Side-chain changes in a nanobody modelled against a DUF177 domain-containing protein

The starting design is a nanobody of 113 residues that sits against a largely helical patch of a DUF177 domain-containing protein from Saprospirales. All structures here are models, and every gain, loss or lack of change is estimated by computation rather than measured. Residues are numbered sequentially along each chain, not by an antibody scheme.

Target sequence: MKLRCAENSVRLRVSRSDLDRLDLEGRVQDRVGLPDGGSLVFALYLTEEAVDYQVHWRENTLSVGLPAAAGRSWIATDEVGLEERLPLPGGGALHLLVEKDFPCKHQPEVDRADTFTELAEKIQREE

Starting nanobody sequence: DVQLQASGGGSVQAGGSLRLSCVASQNLNDGYVLGWYRQVPGSQRERVALIFKKVIRYAGSVEGRFTISRDNAKNSIYLQMNNLKPEDSAVYYCRAALTRTYWGQGTQVTVSS

Computed backbone of the complex, before any changes:
Amino acid sequence: MKLRCAENSVRLRVSRSDLDRLDLEGRVQDRVGLPDGGSLVFALYLTEEAVDYQVHWRENTLSVGLPAAAGRSWIATDEVGLEERLPLPGGGALHLLVEKDFPCKHQPEVDRADTFTELAEKIQREE
Amino acid sequence: DVQLQASGGGSVQAGGSLRLSCVASQNLNDGYVLGWYRQVPGSQRERVALIFKKVIRYAGSVEGRFTISRDNAKNSIYLQMNNLKPEDSAVYYCRAALTRTYWGQGTQVTVSS
Repeated sequence: MKLRCAENSVRLRVSRSDLDRLDLEGRVQDRVGLPDGGSLVFALYLTEEAVDYQVHWRENTLSVGLPAAAGRSWIATDEVGLEERLPLPGGGALHLLVEKDFPCKHQPEVDRADTFTELAEKIQREE
Repeated sequence: DVQLQASGGGSVQAGGSLRLSCVASQNLNDGYVLGWYRQVPGSQRERVALIFKKVIRYAGSVEGRFTISRDNAKNSIYLQMNNLKPEDSAVYYCRAALTRTYWGQGTQVTVSS
């Protein structure tokens, strides 16, 4: 699973393996180990308790919650991703993107093997 | 709560066929993602097939041999398994998922060479 943060946005990209874990277990996470012994954890989960997208920062973990119905529809179909804007305290919004990872020309061969190659064709047709 | 009752498992020789059935305790609207999963002891449960509205997906290892279907009038989900192989031997579980996930109790499929 890949995390990108830029300009008050959070983007998660899930591999096929990530999506299968999310489907089966309702949660998937990755960890980035740091030289000082700490780590950054980022997670994607399906929530049955809320109707809204959730983003939490707690104990070095960035957790992104999808409403279970929306998440399961996304998992079951060829929809590329989900996008939402979450209001911030004091104004503005977090731009949240959760997407299936598809191959590109500059991607390492190993990473491409675990991507959604069928979605790359769909995106090309729509361009 | 939704209760799922799986049946139709058994022992067959390689090349044989079985039809699994799963009956739900209530009507499953088209918002439910319905599926069949299987598990071999010591491994994680894996998705075999799913159906969501008009979308049908299969695991690559079973595509062309297995067919998922539903009968809304009977609150039932089926898995037709043709040309069975020894590697298809597993406990098969039906699943219905919307806001919550509900599992059937499983039915054993055993394919001998």

The nanobody's framework meets one target helix: R47 forms salt bridges with the target's D20 and D23, Y37 hydrogen-bonds to D23 and Q44 to E25, and Y37, R45 and W103 lie against L24. The CDR loops cover a second helix, from the target's A68 to A76, and reach the loop residues E48 and T77. Each design below makes one change to the best design so far, initially the starting one, and is compared with it.

The first design carries T99P in CDR3, and predicted affinity falls. Threonine only grazes the target's E48 and A68, whereas proline rests on both and its backbone hydrogen-bonds to R72. These added contacts do not explain the loss, though proline may restrict the loop unfavorably.

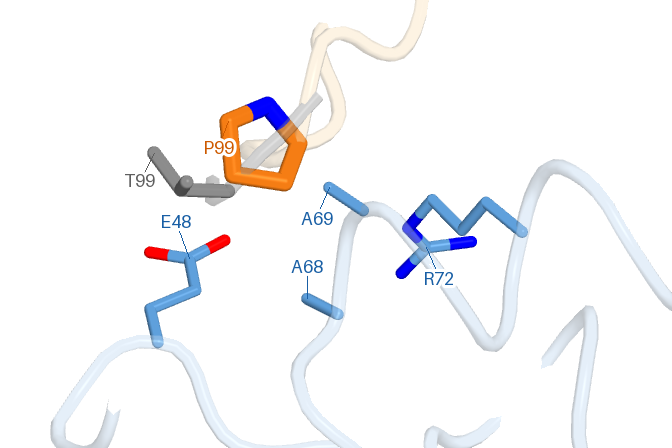
T99P near target E48, A68, A69 and R72, with the old side chain in gray, the new one in orange and target residues in blue. Only one of the repeated predictions is pictured each time, with dashes for its possible hydrogen bonds; a bond that most other predictions lack is treated as absent in the text.

With L98F, next door, computed binding is about unchanged. Leucine brushes the target's A68, A69 and R72, while phenylalanine settles on A69, and the nanobody's Q44 gains contact with target L24. The ring brings no evident benefit, so leucine stays.

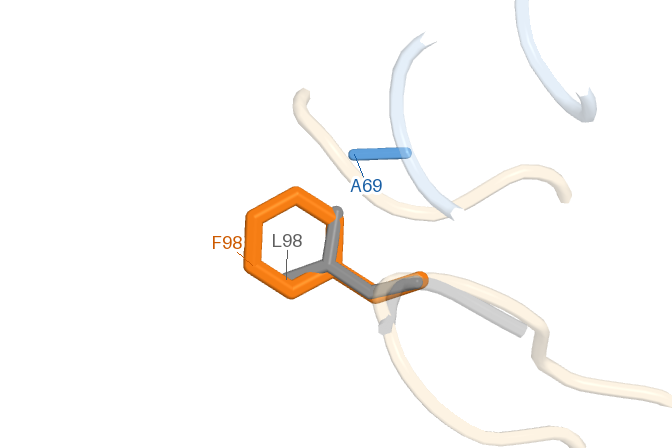
L98F beside target A69.

V33F, in CDR1, scores far below the starting design. Valine lies against the target's R72 and A76, and with phenylalanine the model finds no reliable way to dock the nanobody. A plausible reading is that the ring is too bulky for a position so close to the helix.

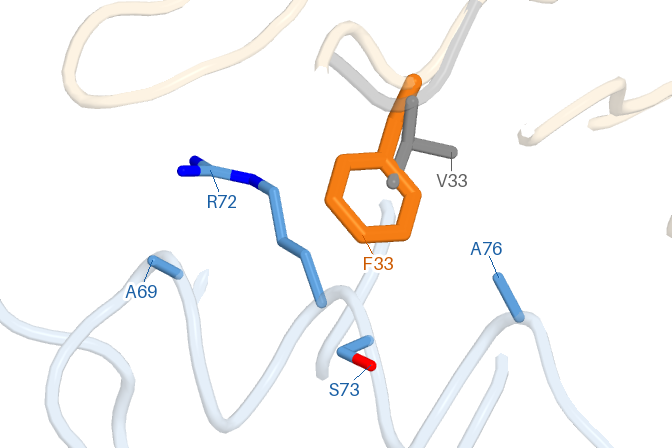
V33F with target A69, R72, S73 and A76.

Predicted affinity drops sharply with R95K in CDR3. Arginine forms a salt bridge with the target's D23 and hydrogen-bonds to its backbone, despite the like charge of R72 nearby. Lysine keeps the charge but yields no dependable pose, suggesting that arginine's reach and its broad, hydrogen-bonding guanidinium group are needed.

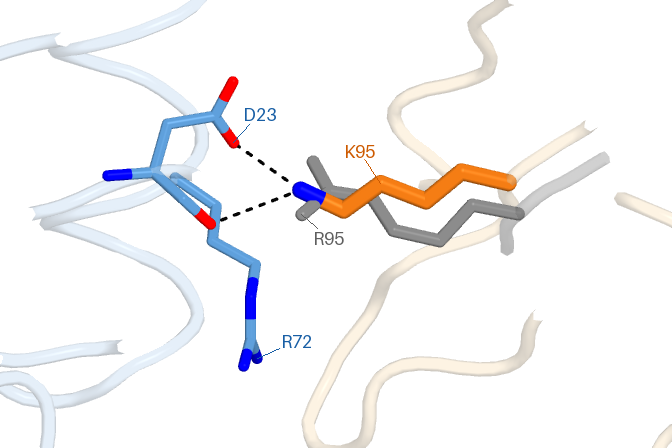
R95K with target D23 and R72.

In CDR2, L50F makes the modelled interface deteriorate severely. Leucine rests on the target's A76, but the phenylalanine design cannot be placed with confidence. Both side chains are hydrophobic, and the lost contact alone does not explain so large an effect.

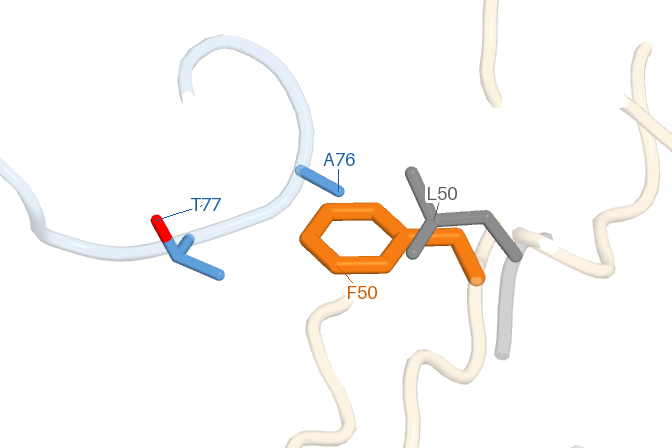
L50F near target A76 and T77.

A97N, in CDR3, sends computed binding far down. Alanine's methyl group lies against the target's R72, and asparagine leaves the docking uncertain. Its larger, polar amide may be hard to accommodate there.

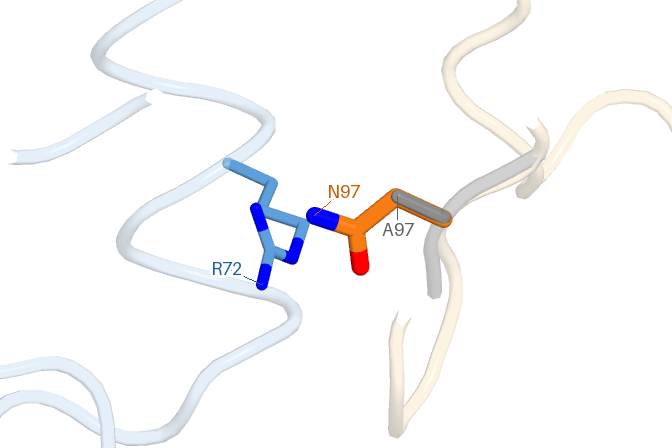
A97N laid onto the earlier design's pose, beside target R72.

The charge reversal R100E, also in CDR3, scores below the starting design. Arginine lies against the target's E48. Glutamate keeps that contact but brings negative charges together, which probably accounts for the loss. The nanobody's Q44 again picks up target L24, without making up the difference.

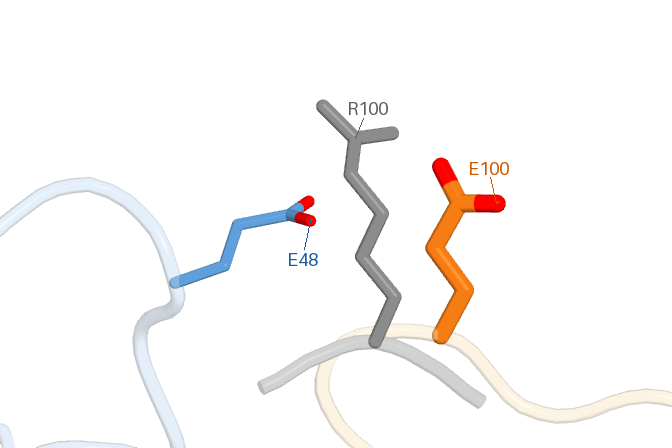
R100E beside target E48.

Back in CDR1, V33Q makes predicted affinity fall steeply. Valine's fit against the target's R72 and A76 gives way to an unresolved pose. Glutamine is more flexible than phenylalanine, but it is longer than valine and polar, and seems no better suited.

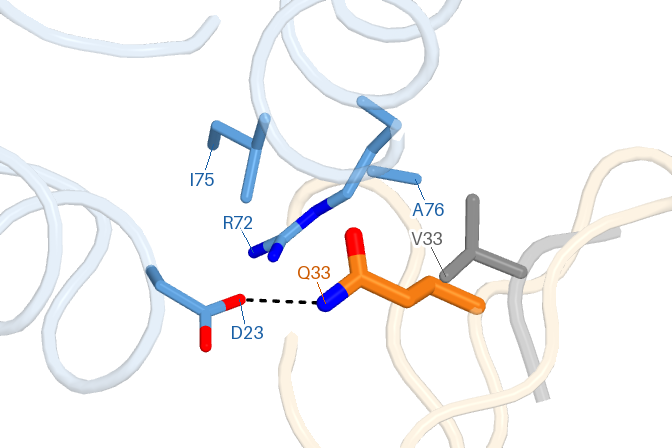
V33Q with target D23, R72, I75 and A76.

With A97T the modelled interface deteriorates greatly. No credible complex emerges once threonine replaces the alanine that touches the target's R72. Threonine is more compact than asparagine, yet it still adds bulk and a polar group close to the backbone.

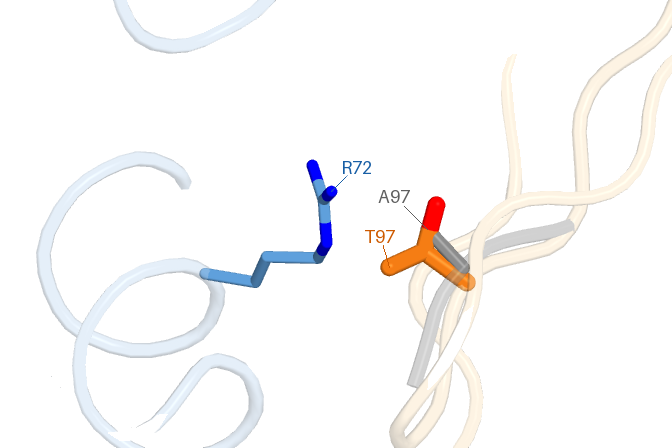
A97T laid onto the earlier design's pose, beside target R72.

Computed binding goes down heavily with V33D. An aspartate might be expected to pair with the target's R72, but the model cannot settle on a pose. Valine's contact with R72 and A76 is nonpolar, and enclosing a carboxylate there would probably cost it the surrounding water.

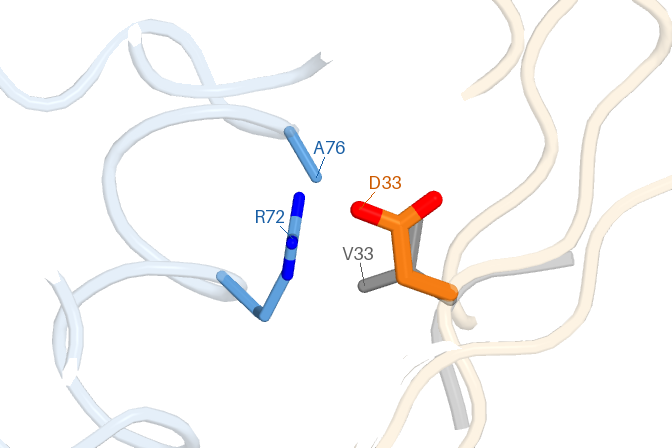
V33D with target R72 and A76.

The CDR2 change F52I scores far below the starting design. Phenylalanine spreads across the target's S73, A76 and T77, whereas isoleucine gives no trustworthy placement. A flat ring may cover this stretch in a way that a smaller, branched side chain cannot.

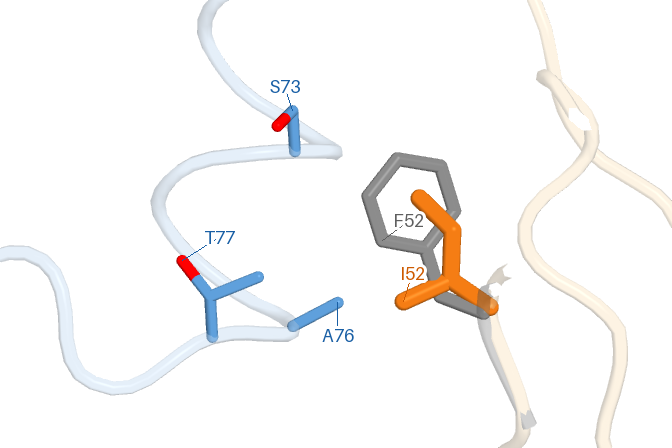
F52I laid onto the earlier design's pose, with target S73, A76 and T77.

V33E brings a large fall in predicted affinity. Glutamate reaches further than aspartate, but it too leaves the pose undetermined. Taken together, the changes at this position suggest that the surface formed by the target's R72 and A76 calls for a small hydrophobic partner.

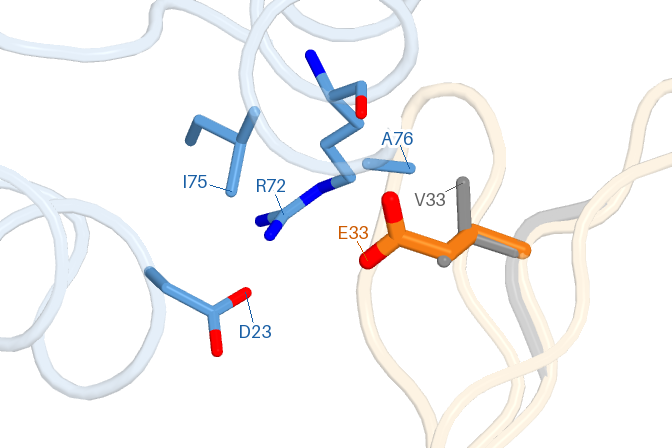
V33E laid onto the earlier design's pose, with target D23, R72, I75 and A76.

With V55Y in CDR2, predicted affinity rises. Valine makes only glancing contact with the target's A76 and T77, while tyrosine lies against T77 and D78. The longer aromatic side chain appears to extend the interface onto the loop beyond the helix. This becomes the best design so far, and Y55 is carried forward.

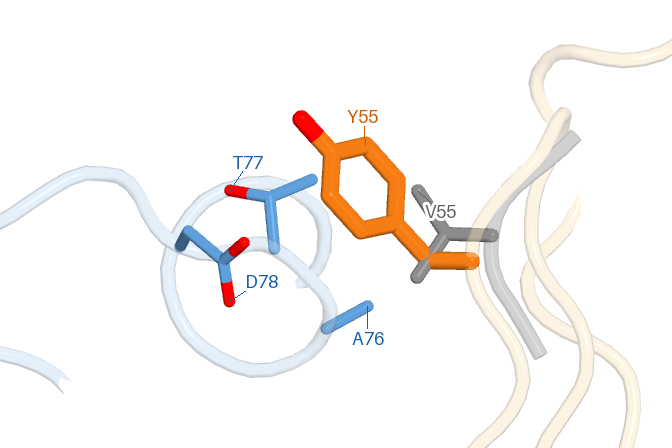
V55Y with target A76, T77 and D78.

A97S scores far below the V55Y design. Serine adds only a hydroxyl to the alanine that meets the target's R72, yet the docking again becomes unreliable. Every replacement tried here is both larger and more polar than alanine, so crowding and polarity cannot be told apart as causes.

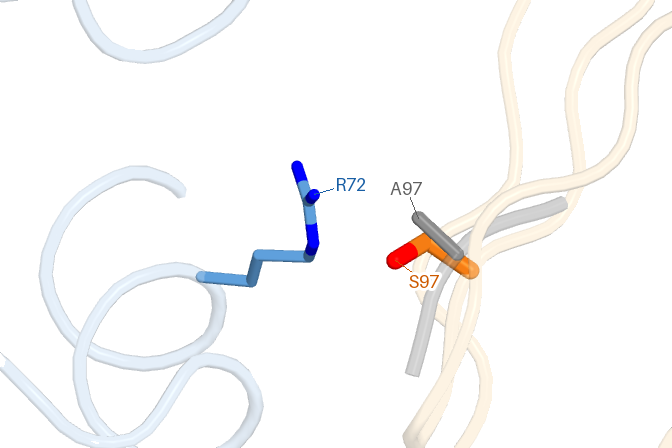
A97S laid onto the earlier design's pose, beside target R72.

T99I leaves the modelled interface about as good as before. In the best design so far, threonine rests on the target's E48, and isoleucine does the same. The hydroxyl thus seems dispensable, which fits the idea that proline's cost lies in the backbone. Threonine is retained.

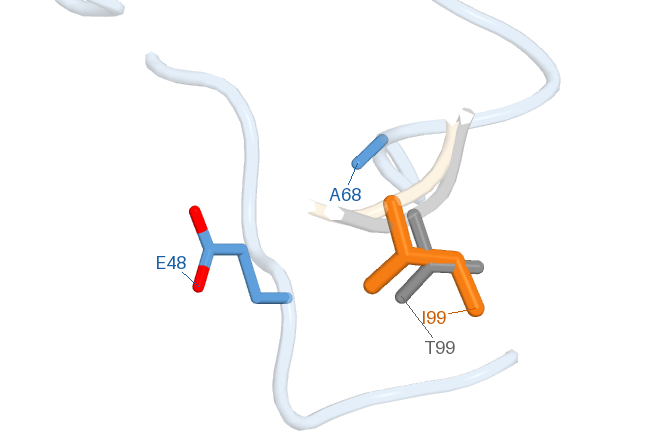
T99I with target E48 and A68.

Computed binding goes up with T101V in CDR3. Threonine hydrogen-bonds to the target's R72, whereas the similarly shaped valine hardly reaches it. The nanobody's Q44 gains contact with target L24, but it also does so in designs that do not improve. The contacts therefore offer no clear explanation, although an exposed hydrogen bond can be worth little when water competes for it. V101 joins Y55 in the best design so far.

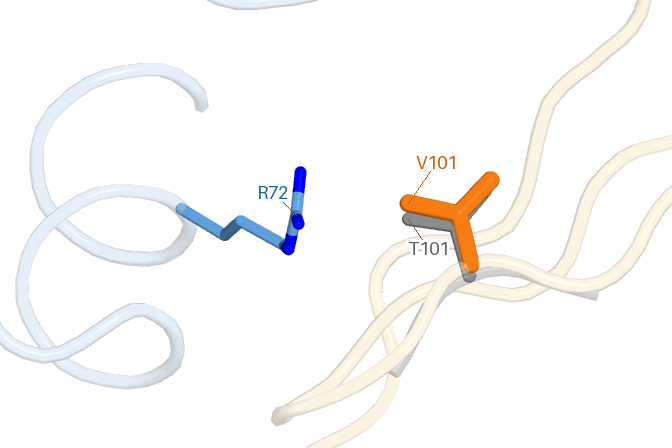
T101V beside target R72.

On that background, L50Y improves the modelled interface. Tyrosine keeps leucine's contact with the target's A76 and adds a hydrogen bond to its backbone, while the nanobody's R57 gives up hydrogen bonds to the backbone of A76 and T77. Since tyrosine fits, size alone cannot explain the result for L50F. The hydroxyl probably makes the difference, though phenylalanine was tried only without Y55 and V101. Y50 is carried forward with both.

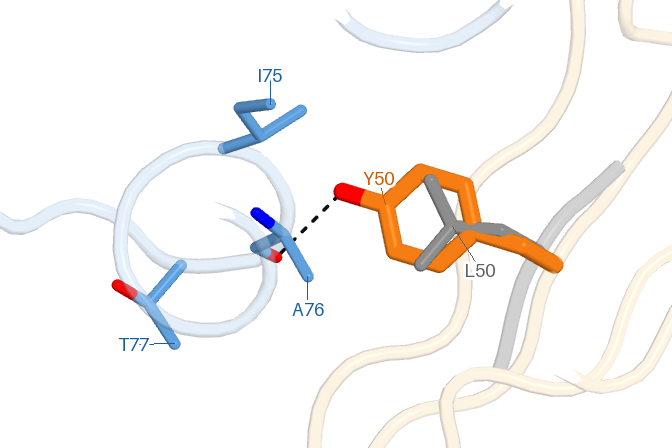
L50Y with target I75, A76 and T77.

Y55Q scores below the best design so far. Tyrosine covers the target's T77 and D78, while glutamine keeps only T77. Like the comparison with valine, this suggests that the benefit comes from a side chain broad and long enough to meet both, and tyrosine stays.

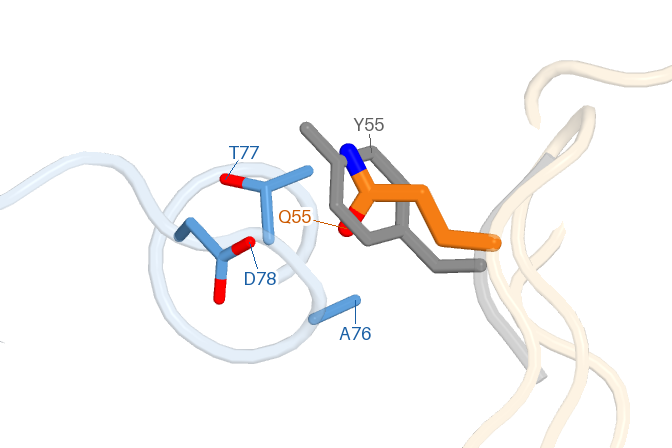
Y55Q with target A76, T77 and D78.

The best design overall combines L50Y, V55Y and T101V. It scores far above the starting design, and its interface is predicted with confidence.

Final nanobody sequence: DVQLQASGGGSVQAGGSLRLSCVASQNLNDGYVLGWYRQVPGSQRERVAYIFKKYIRYAGSVEGRFTISRDNAKNSIYLQMNNLKPEDSAVYYCRAALTRVYWGQGTQVTVSS

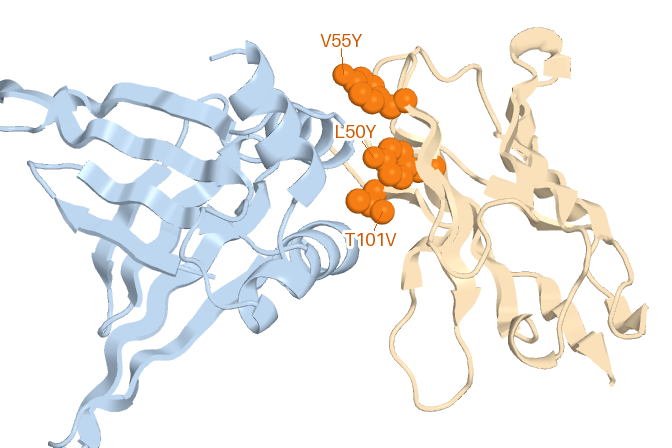
The final complex, with the target in pale blue, the nanobody in pale orange and the side chains that differ from the start as orange spheres.

Against this target, the predictions favor positive charge opposite the acidic residues. In the final model, the nanobody's R47 pairs with target D20 and D23, R95 with D23, R100 with E48 and R57 with D78. Lysine is a poor substitute at 95, and glutamate is disfavored at 100. The framework residues Y37, Q44, R45 and W103 surround the target's L24, although neither they nor R47 and R57 were varied.

Facing the target's R72 and A76, the predictions favor small nonpolar side chains: valine at nanobody position 33, and alanine at 97, even though A97 makes no clear contact in the final model. Bulky, polar or acidic replacements at 33 are best avoided, as is even a small polar one at 97. Valine is also preferred to threonine at 101. Positions 98 and 99 tolerate phenylalanine and isoleucine respectively, but proline at 99 carries a cost.

Where the helix runs into the loop at the target's T77 and D78, the predictions favor aromatic side chains matched to their positions: phenylalanine at nanobody position 52 to cover S73, A76 and T77, tyrosine at 55 to span T77 and D78, and tyrosine rather than phenylalanine at 50, where it can hydrogen-bond to the backbone of A76.